# Fitting a nanobody to a YtzH-like protein

A helical surface that mixes acidic and hydrophobic side chains poses a chemical problem: a binder must cover the greasy parts without stranding the charges away from water. The target here, a YtzH-like protein from Bacillaceae, has such a surface.

Target sequence: MQLNYRDQLMLLKDILSEHESECCGSVAEYEQLERLIRSLMANAEVNDQLKQSLETIYTYCQNGKNSSDITDFIASHKGQLTQWLEDINALS

Starting nanobody: QLQLVESGGGLVQAGGSLRLSCTASGSPAGMGWFRQGPGKEREFVAYINWKGGITYYADSVKGRFTISRDNAKNTLYLQMNSLKSEDTAVYYCAARERGSVSFSVWGKGTRVTVSS

This is the structural model for those sequences.
């Protein structure tokens, strides 16, 4: 089953919301998020303003998977996670 | 081991209603319904997050179908109203496991046939 970019955005939002509310994650989850974001970035139907937000979220994933404490890393990004979710909703 | 079992499919006349159920044997994250009509690719129908407060629908079913979940019963529902012949398909329950960005667990499906 191939997911279109709206389905991919739905999954991205759901996982970011889980980070925002639970502050739990893993290196494997971040690596999967990176792949999802790359797919969205390569899709011509995704507008440039949304791609700018996706670039920032990609950096968050890279920093998170390389952090010494993923739970603390996620907790320190709660405000940004909230803003990213709002941005995705407004731009998609 | 997460397993999904659908039920509730059957034959229904156009304009009618049907409710599908999907019981999970574990603790899935978000869950959804997909369907595959004769000779067609499997397509997305509806999705609900693990908390149950956020839902998504394919354009073709908006306003007619309602997804819901009862976490106490570990059961996903799809209420289908105003059914059309185009809704004839095998309906699959699918789940995302924690730590996965894809639907990794699928049920065997339940057949819905809408007659005119």
């Amino acid at each position: 089953m191939q997911l279109n970019y709206r389905d991919q955005l739905m999954l991205l939002k759901d996982i970011l919301s889980e980070h925002e509310s639970e502050c739990c994650g893993s290196v494997a989850e971040y690596e999967q998020l990176e792949r999802l974001i790359r797919s969205l970035m390569a899709n011509a139907e995704v507008n440039d303003q949304l791609k700018q937000s996706l670039e920032t979220i990609y950096t968050y994933c890279q920093n998170g998977k390389n952090s010494s404490d993923i739970t603390d890393f996620i907790a320190s990004h709660k405000g940004q996670l909230t803003q990213w979710l709002e941005d995705i909703n407004a731009l998609s | 081991q997460l397993q999904l079992v659908e039920s509730g499919g059957g034959l229904v006349q156009a304009g009618g209603s049907l409710r599908l159920s999907c019981t999970a044997s574990g603790s899935p994250a978000g869950m959804g319904w997909f369907r595959q009509g004769p000779g067609k690719e499997r397509e997305f129908v509806a999705y609900i997050n693990w908390k149950g407060g956020i839902t998504y629908y394919a354009d073709s079913v908006k306003g007619r179908f309602t997804i819901s979940r009862d976490n106490a019963k570990n059961t996903l529902y799809l209420q289908m109203n105003s059914l059309k012949s185009e809704d004839t398909a095998v309906y699959y329950c699918a789940a995302r496991e924690r730590g996965s960005v894809s639907f990794s667990v699928w049920g065997k499906g339940t057949r819905v046939t809408v007659s005119s």

All structures and binding outcomes here are computed, not measured. Numbering runs sequentially along each chain, without an antibody scheme. Every swap is made in the binder and judged against the parent sequence, meaning the best design so far. The starting nanobody has no reliable pose on the target.

## Trial 1

G99E replaces a glycine with no known contacts. Is the predicted binder better, worse or equivalent?

Worse. The variant also lacks a reliable pose, so contacts cannot explain the decline.

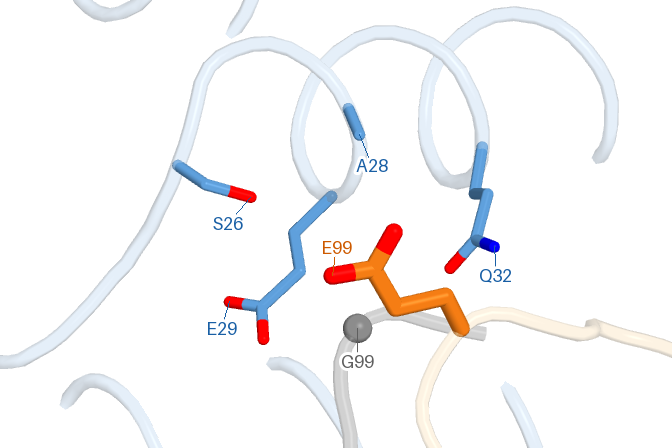
G99E is shown with the old side chain gray, the new one orange, and target S26, A28, E29 and Q32 blue. The close-ups each come from a single predicted structure, whose polar contacts are dashed; the discussion ignores those that don't recur across predictions.

## Trial 2

K51S removes a positive charge whose partners are unknown. Does it compromise predicted binding?

No, it stays about the same. The pose remains uncertain, and the parent sequence keeps K51.

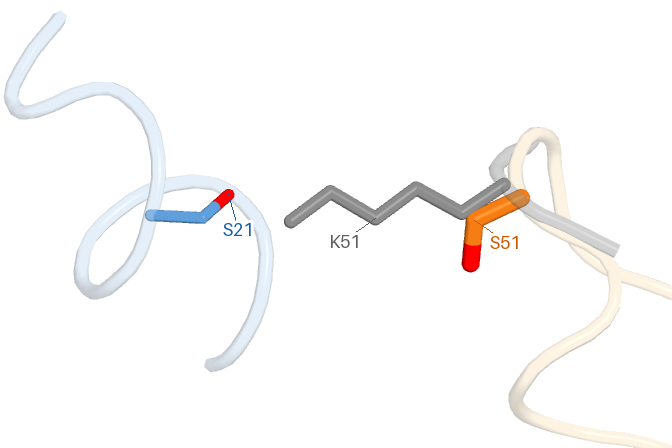
K51S is shown with target S21.

## Trial 3

If you tried W50G, Y56N and R96K together, with no known contacts to guide you, what would you anticipate?

A decline in predicted binding. There is still no dependable pose, and no single swap can be blamed.

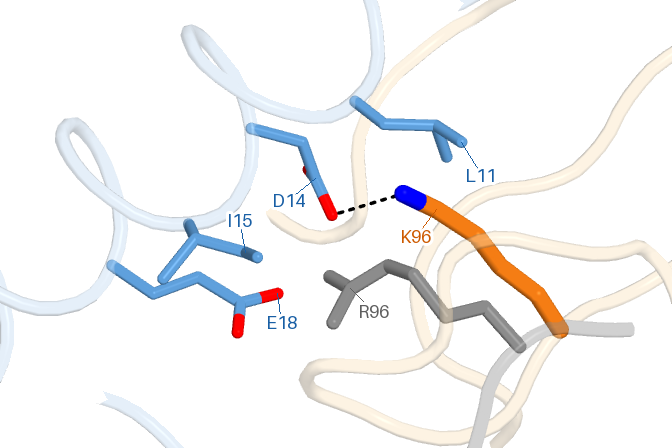
R96K appears with target L11, D14, I15 and E18.

## Trial 4

Neither G30 nor V101 has an established partner. Do G30E and V101I disrupt association with the target?

Yes, modelled association suffers. The variant cannot be placed reliably, leaving the cause open.

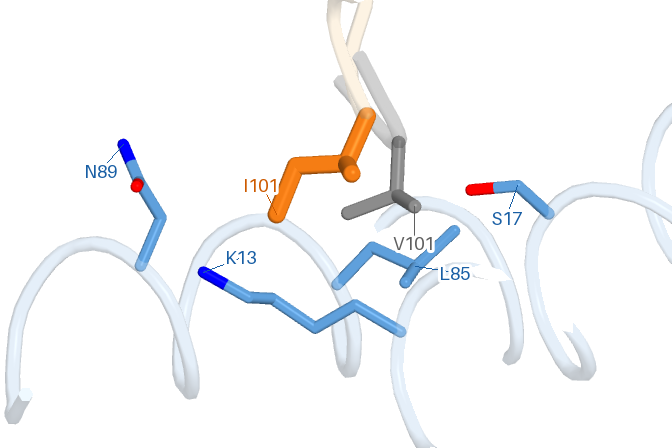
V101I appears with target K13, S17, L85 and N89, the old binder overlaid on the new pose.

## Trial 5

Evaluate V101M, which lengthens that same valine: better binder, worse binder or equivalent?

A worse binder is predicted, again without a trustworthy structure to explain why.

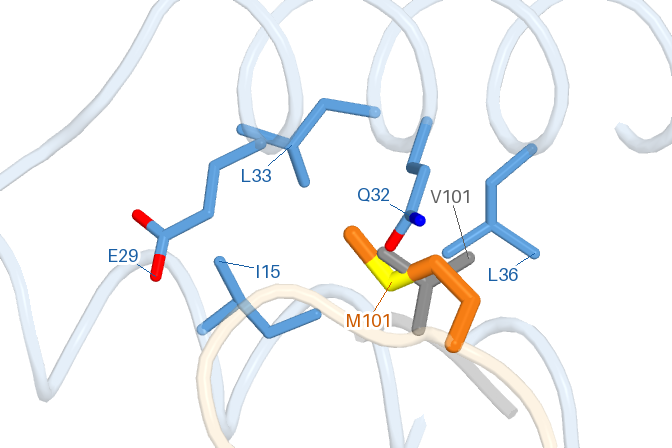
V101M is drawn with target I15, E29, Q32, L33 and L36.

## Trial 6

S100E and S102T replace two serines with no assigned contacts. Is binding compromised?

No, it is predicted to strengthen, and this variant becomes the parent sequence. A credible pose emerges, in which the backbone of E100 hydrogen-bonds to target Q32 and T102 grazes target L3 and L11. The pair may help settle their loop, though this trial cannot divide the credit.

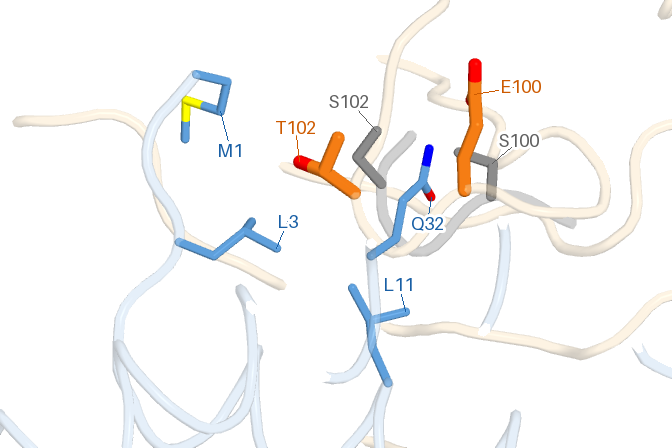
S100E and S102T appear with target M1, L3, L11 and Q32.

## Trial 7

Binder R98 forms a salt bridge with target E22. What would you anticipate from R98P?

A large decline in predicted binding, and the pose becomes uncertain. Proline removes the charge and restricts the backbone, and either effect could be responsible.

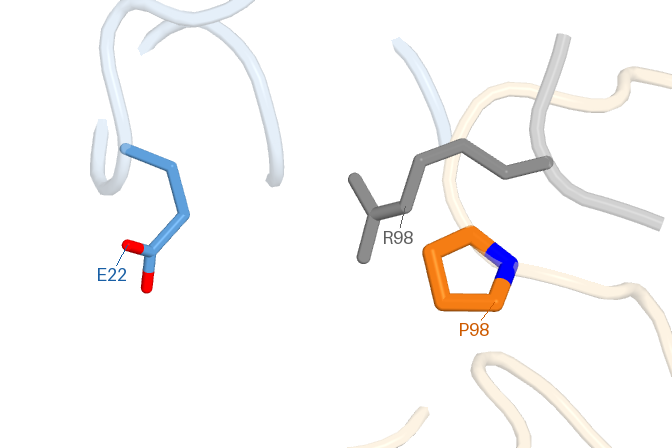
R98P is shown with target E22.

## Trial 8

Binder Y47 lies against target M10, L11 and D14 and hydrogen-bonds to D14. The backbone of G99 bonds to target Q32, while T102 brushes target L3 and L11. Do Y47F, G99P and T102P disrupt association?

Yes, severely in the prediction, leaving no reliable pose. Losing the tyrosine hydroxyl and stiffening a loop with two prolines are both plausible causes.

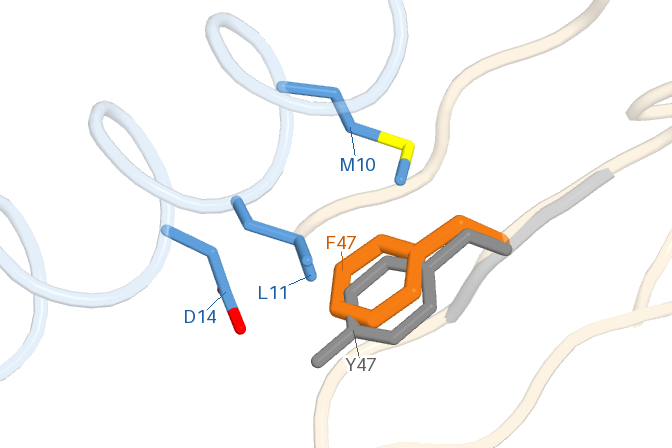
Y47F appears with target M10, L11 and D14, the variant overlaid on the earlier pose.

## Trial 9

Evaluate Y47L alone, replacing the ring that meets target M10, L11 and D14: better, worse or equivalent?

Predicted binding is far worse, with no dependable pose. Leucine is hydrophobic but has neither ring nor hydroxyl, which suggests that greasiness alone is insufficient here.

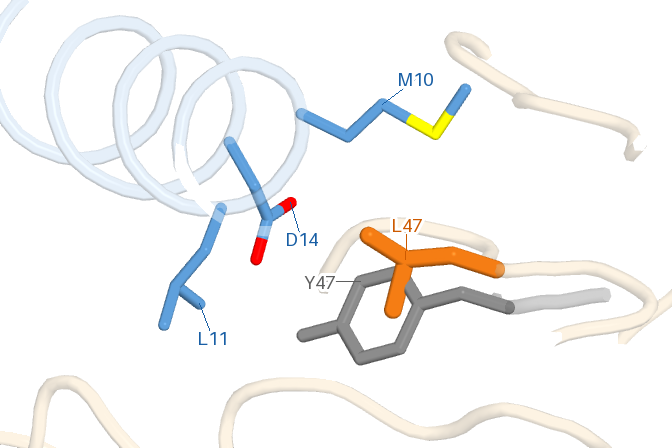
Y47L is drawn with target M10, L11 and D14.

## Trial 10

Binder I54 only skims target S17. Does I54N compromise binding?

No, computed binding strengthens greatly, and the swap is carried forward. N54 hydrogen-bonds to target S17. Binder N49 and Y56 gain packing against target D14, and N49 gains a hydrogen bond to target E18. An amide suits the serine hydroxyl and may help seat the surrounding loop.

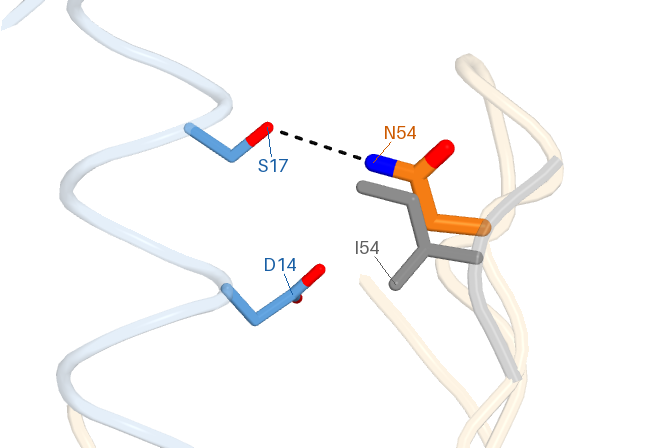
I54N is shown with target D14 and S17.

## Trial 11

Binder N49 hydrogen-bonds to target D14 and E18. E100 lightly touches target I15 and Q32, as T102 does target L3 and L11. What would you expect from N49S, E100Y and T102E?

A steep decline in modelled binding. S49 only grazes target D14, and E102 has no stable contact, although Y100 packs against target Q32 and V101 gains target L11. Serine may be too short to keep the hydrogen bonds, but its effect is not isolated.

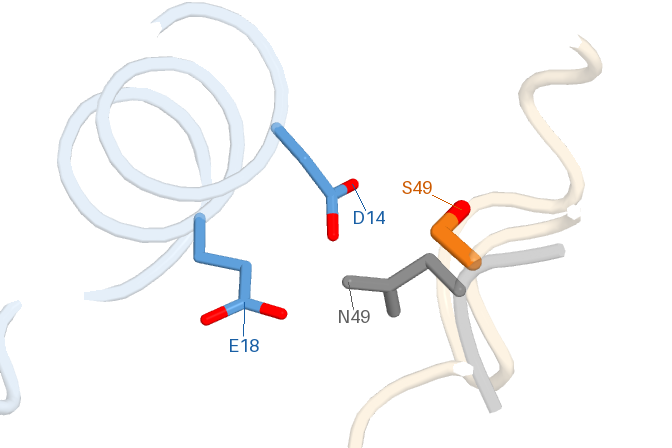
N49S appears with target D14 and E18.

## Trial 12

Binder G52 and E97 make no lasting target contact, while N54 hydrogen-bonds to target S17. Do G52S, N54I and E97R disrupt association?

No, predicted association improves, making this the parent sequence. Neither S52 nor R97 holds a contact, and I54 again just skims target S17. Y47 loses its packing against target L11, and V101 against target L36.

The contacts do not explain the gain. E97R may suit the acidic surface at a distance, or G52S may steady its loop. The hydrogen bond at position 54 appears dispensable in this combination, which does not show that isoleucine itself helps.

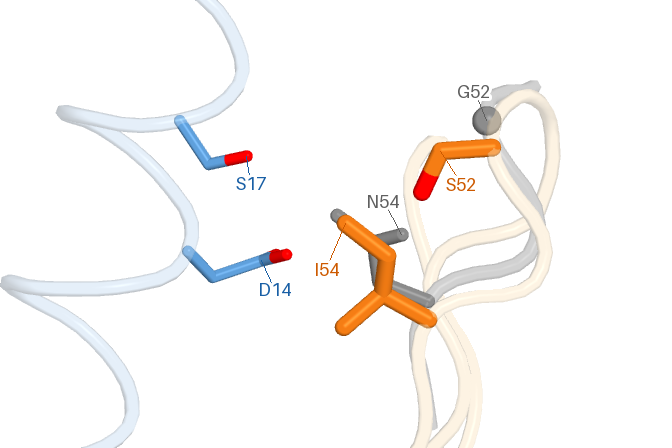
N54I and G52S appear with target D14 and S17.

## Trial 13

Binder R96 forms salt bridges with target D14 and E18 and rests against target I15, while R98 now has no steady partner. Are R96N and R98K together better, worse or equivalent?

Far worse for predicted binding, and the pose is no longer reliable. Short, neutral asparagine cannot replace those salt bridges, a likely cause, although R98K may contribute.

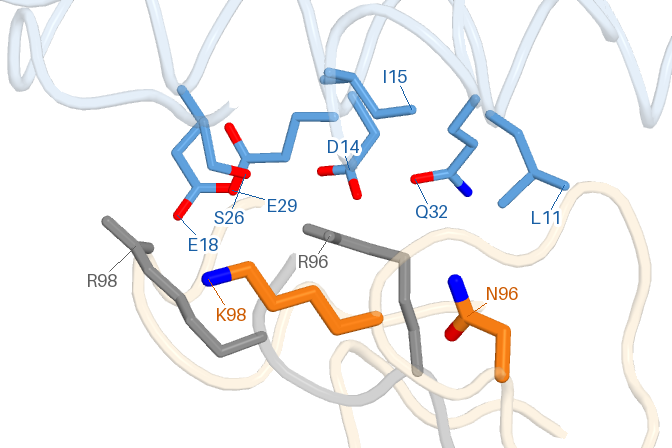
R96N and R98K appear with target residues including D14, I15, E18 and E29.

## Trial 14

Binder E100 makes only glancing contact with target I15 and Q32. Does reverting it with E100S compromise binding?

Yes, predicted binding weakens. S100 makes the same light contacts, but R96 loses its packing against target I15. Glutamate may therefore help indirectly, through the shape of the loop.

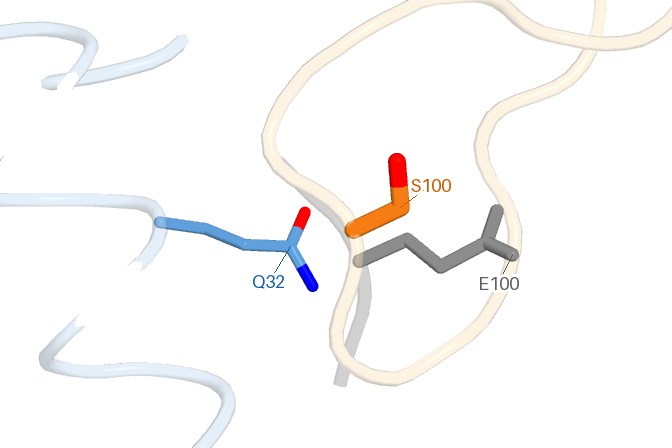
E100S is shown with target Q32.

## Trial 15

Binder V101 nestles against target I15, Q32 and L33, and its backbone hydrogen-bonds to Q32. What would you anticipate from V101I?

A decline in computed binding. I101 packs against target Q32 and L36 instead. R96 loses target I15, and G99 its bond to target Q32. Y47 regains target L11, and R98 reaches target E29 and the C24 backbone, without compensating. One extra carbon seems enough to displace the loop.

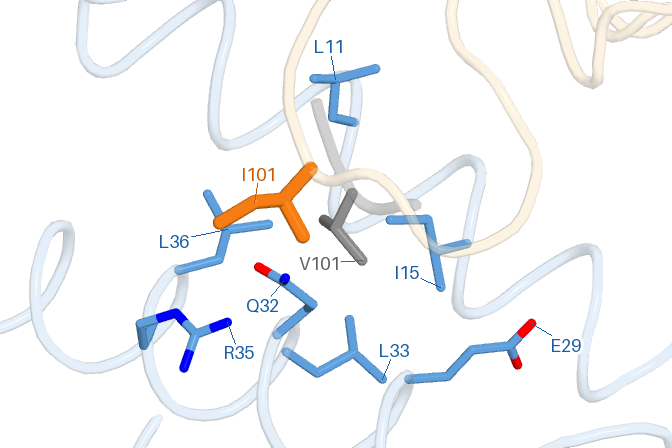
V101I appears with target residues including I15, Q32, L33 and L36.

## Trial 16

V101 sits against target I15, Q32 and L33, and T102 brushes target L11. Do V101H and T102S disrupt association?

Yes, modelled association is much poorer. H101 hydrogen-bonds to target Q32 and R35 and packs against them and L36. S102 makes only light contacts, and R98 gains salt bridges to target E18 and E29.

However, binder Y56 loses target K13, R96 loses target I15, and G99 loses its bond to target Q32. Histidine probably fits valine's space poorly, though T102S may share the blame.

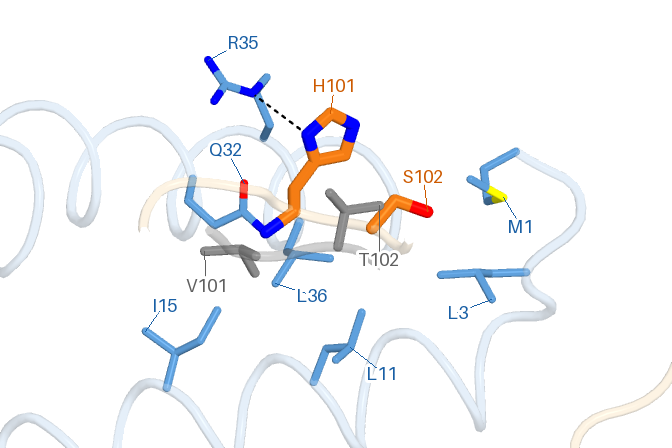
V101H and T102S appear with target residues including L11, I15, Q32, R35 and L36.

## Trial 17

Binder F103 covers target L3, M10 and L11, while V101 meets target I15, Q32 and L33. Evaluate V101W with F103T: better, worse or equivalent?

A far worse binder is predicted. W101 lies against target R35 and L36, and T103 scarcely reaches target L3. R98 again gains salt bridges to target E18 and E29, while R96 loses target I15. The likely problem is too much bulk at one position, too little at the other, or both.

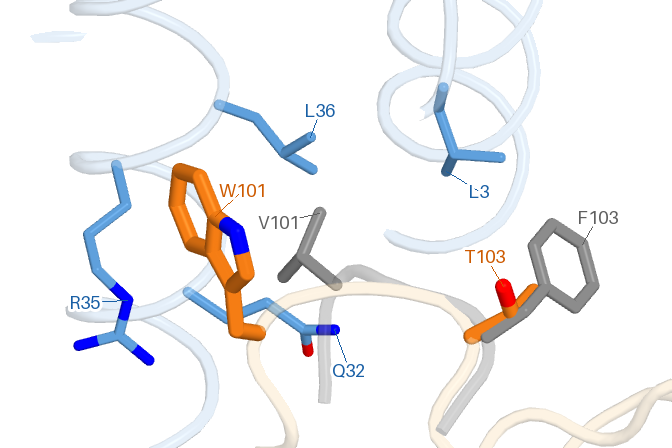
V101W and F103T appear with target L3, Q32, R35 and L36, the old binder overlaid on the new pose.

## What this target wants

The best design comes from trial 12. It differs from the start by G52S, E97R, S100E and S102T, and is predicted to bind far better, with a well-defined interface.

Final sequence: QLQLVESGGGLVQAGGSLRLSCTASGSPAGMGWFRQGPGKEREFVAYINWKSGITYYADSVKGRFTISRDNAKNTLYLQMNSLKSEDTAVYYCAARRRGEVTFSVWGKGTRVTVSS

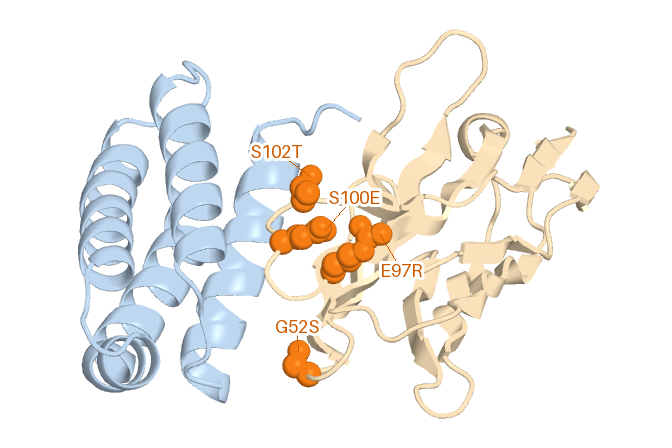
The final complex shows the target in pale blue, the binder in pale orange, and side chains changed from the start as orange spheres.

The predictions favor hydrogen-bond donors and positive charge facing target D14 and E18. Binder Y47 bonds to D14, N49 bonds to both, and R96 forms salt bridges with both.

They also favor hydrophobic side chains of the right size. Compact V101 fits against target I15 and L33, while its backbone and that of G99 bond to target Q32. Aromatic F103 covers target L3, M10 and L11. Binder F34 and W106 extend the cover to target M1, and F44 and Y56 meet target M10. Glutamate is preferred to serine at binder position 100 despite its light contact, while S52 and R97 are supported only as part of a combination.

The predictions argue against enlarging V101, putting proline in its loop, or replacing Y47 with leucine. Combinations that shorten N49, R96 or F103 also fare badly. New contacts are a poor guide when they come at the expense of this central fit.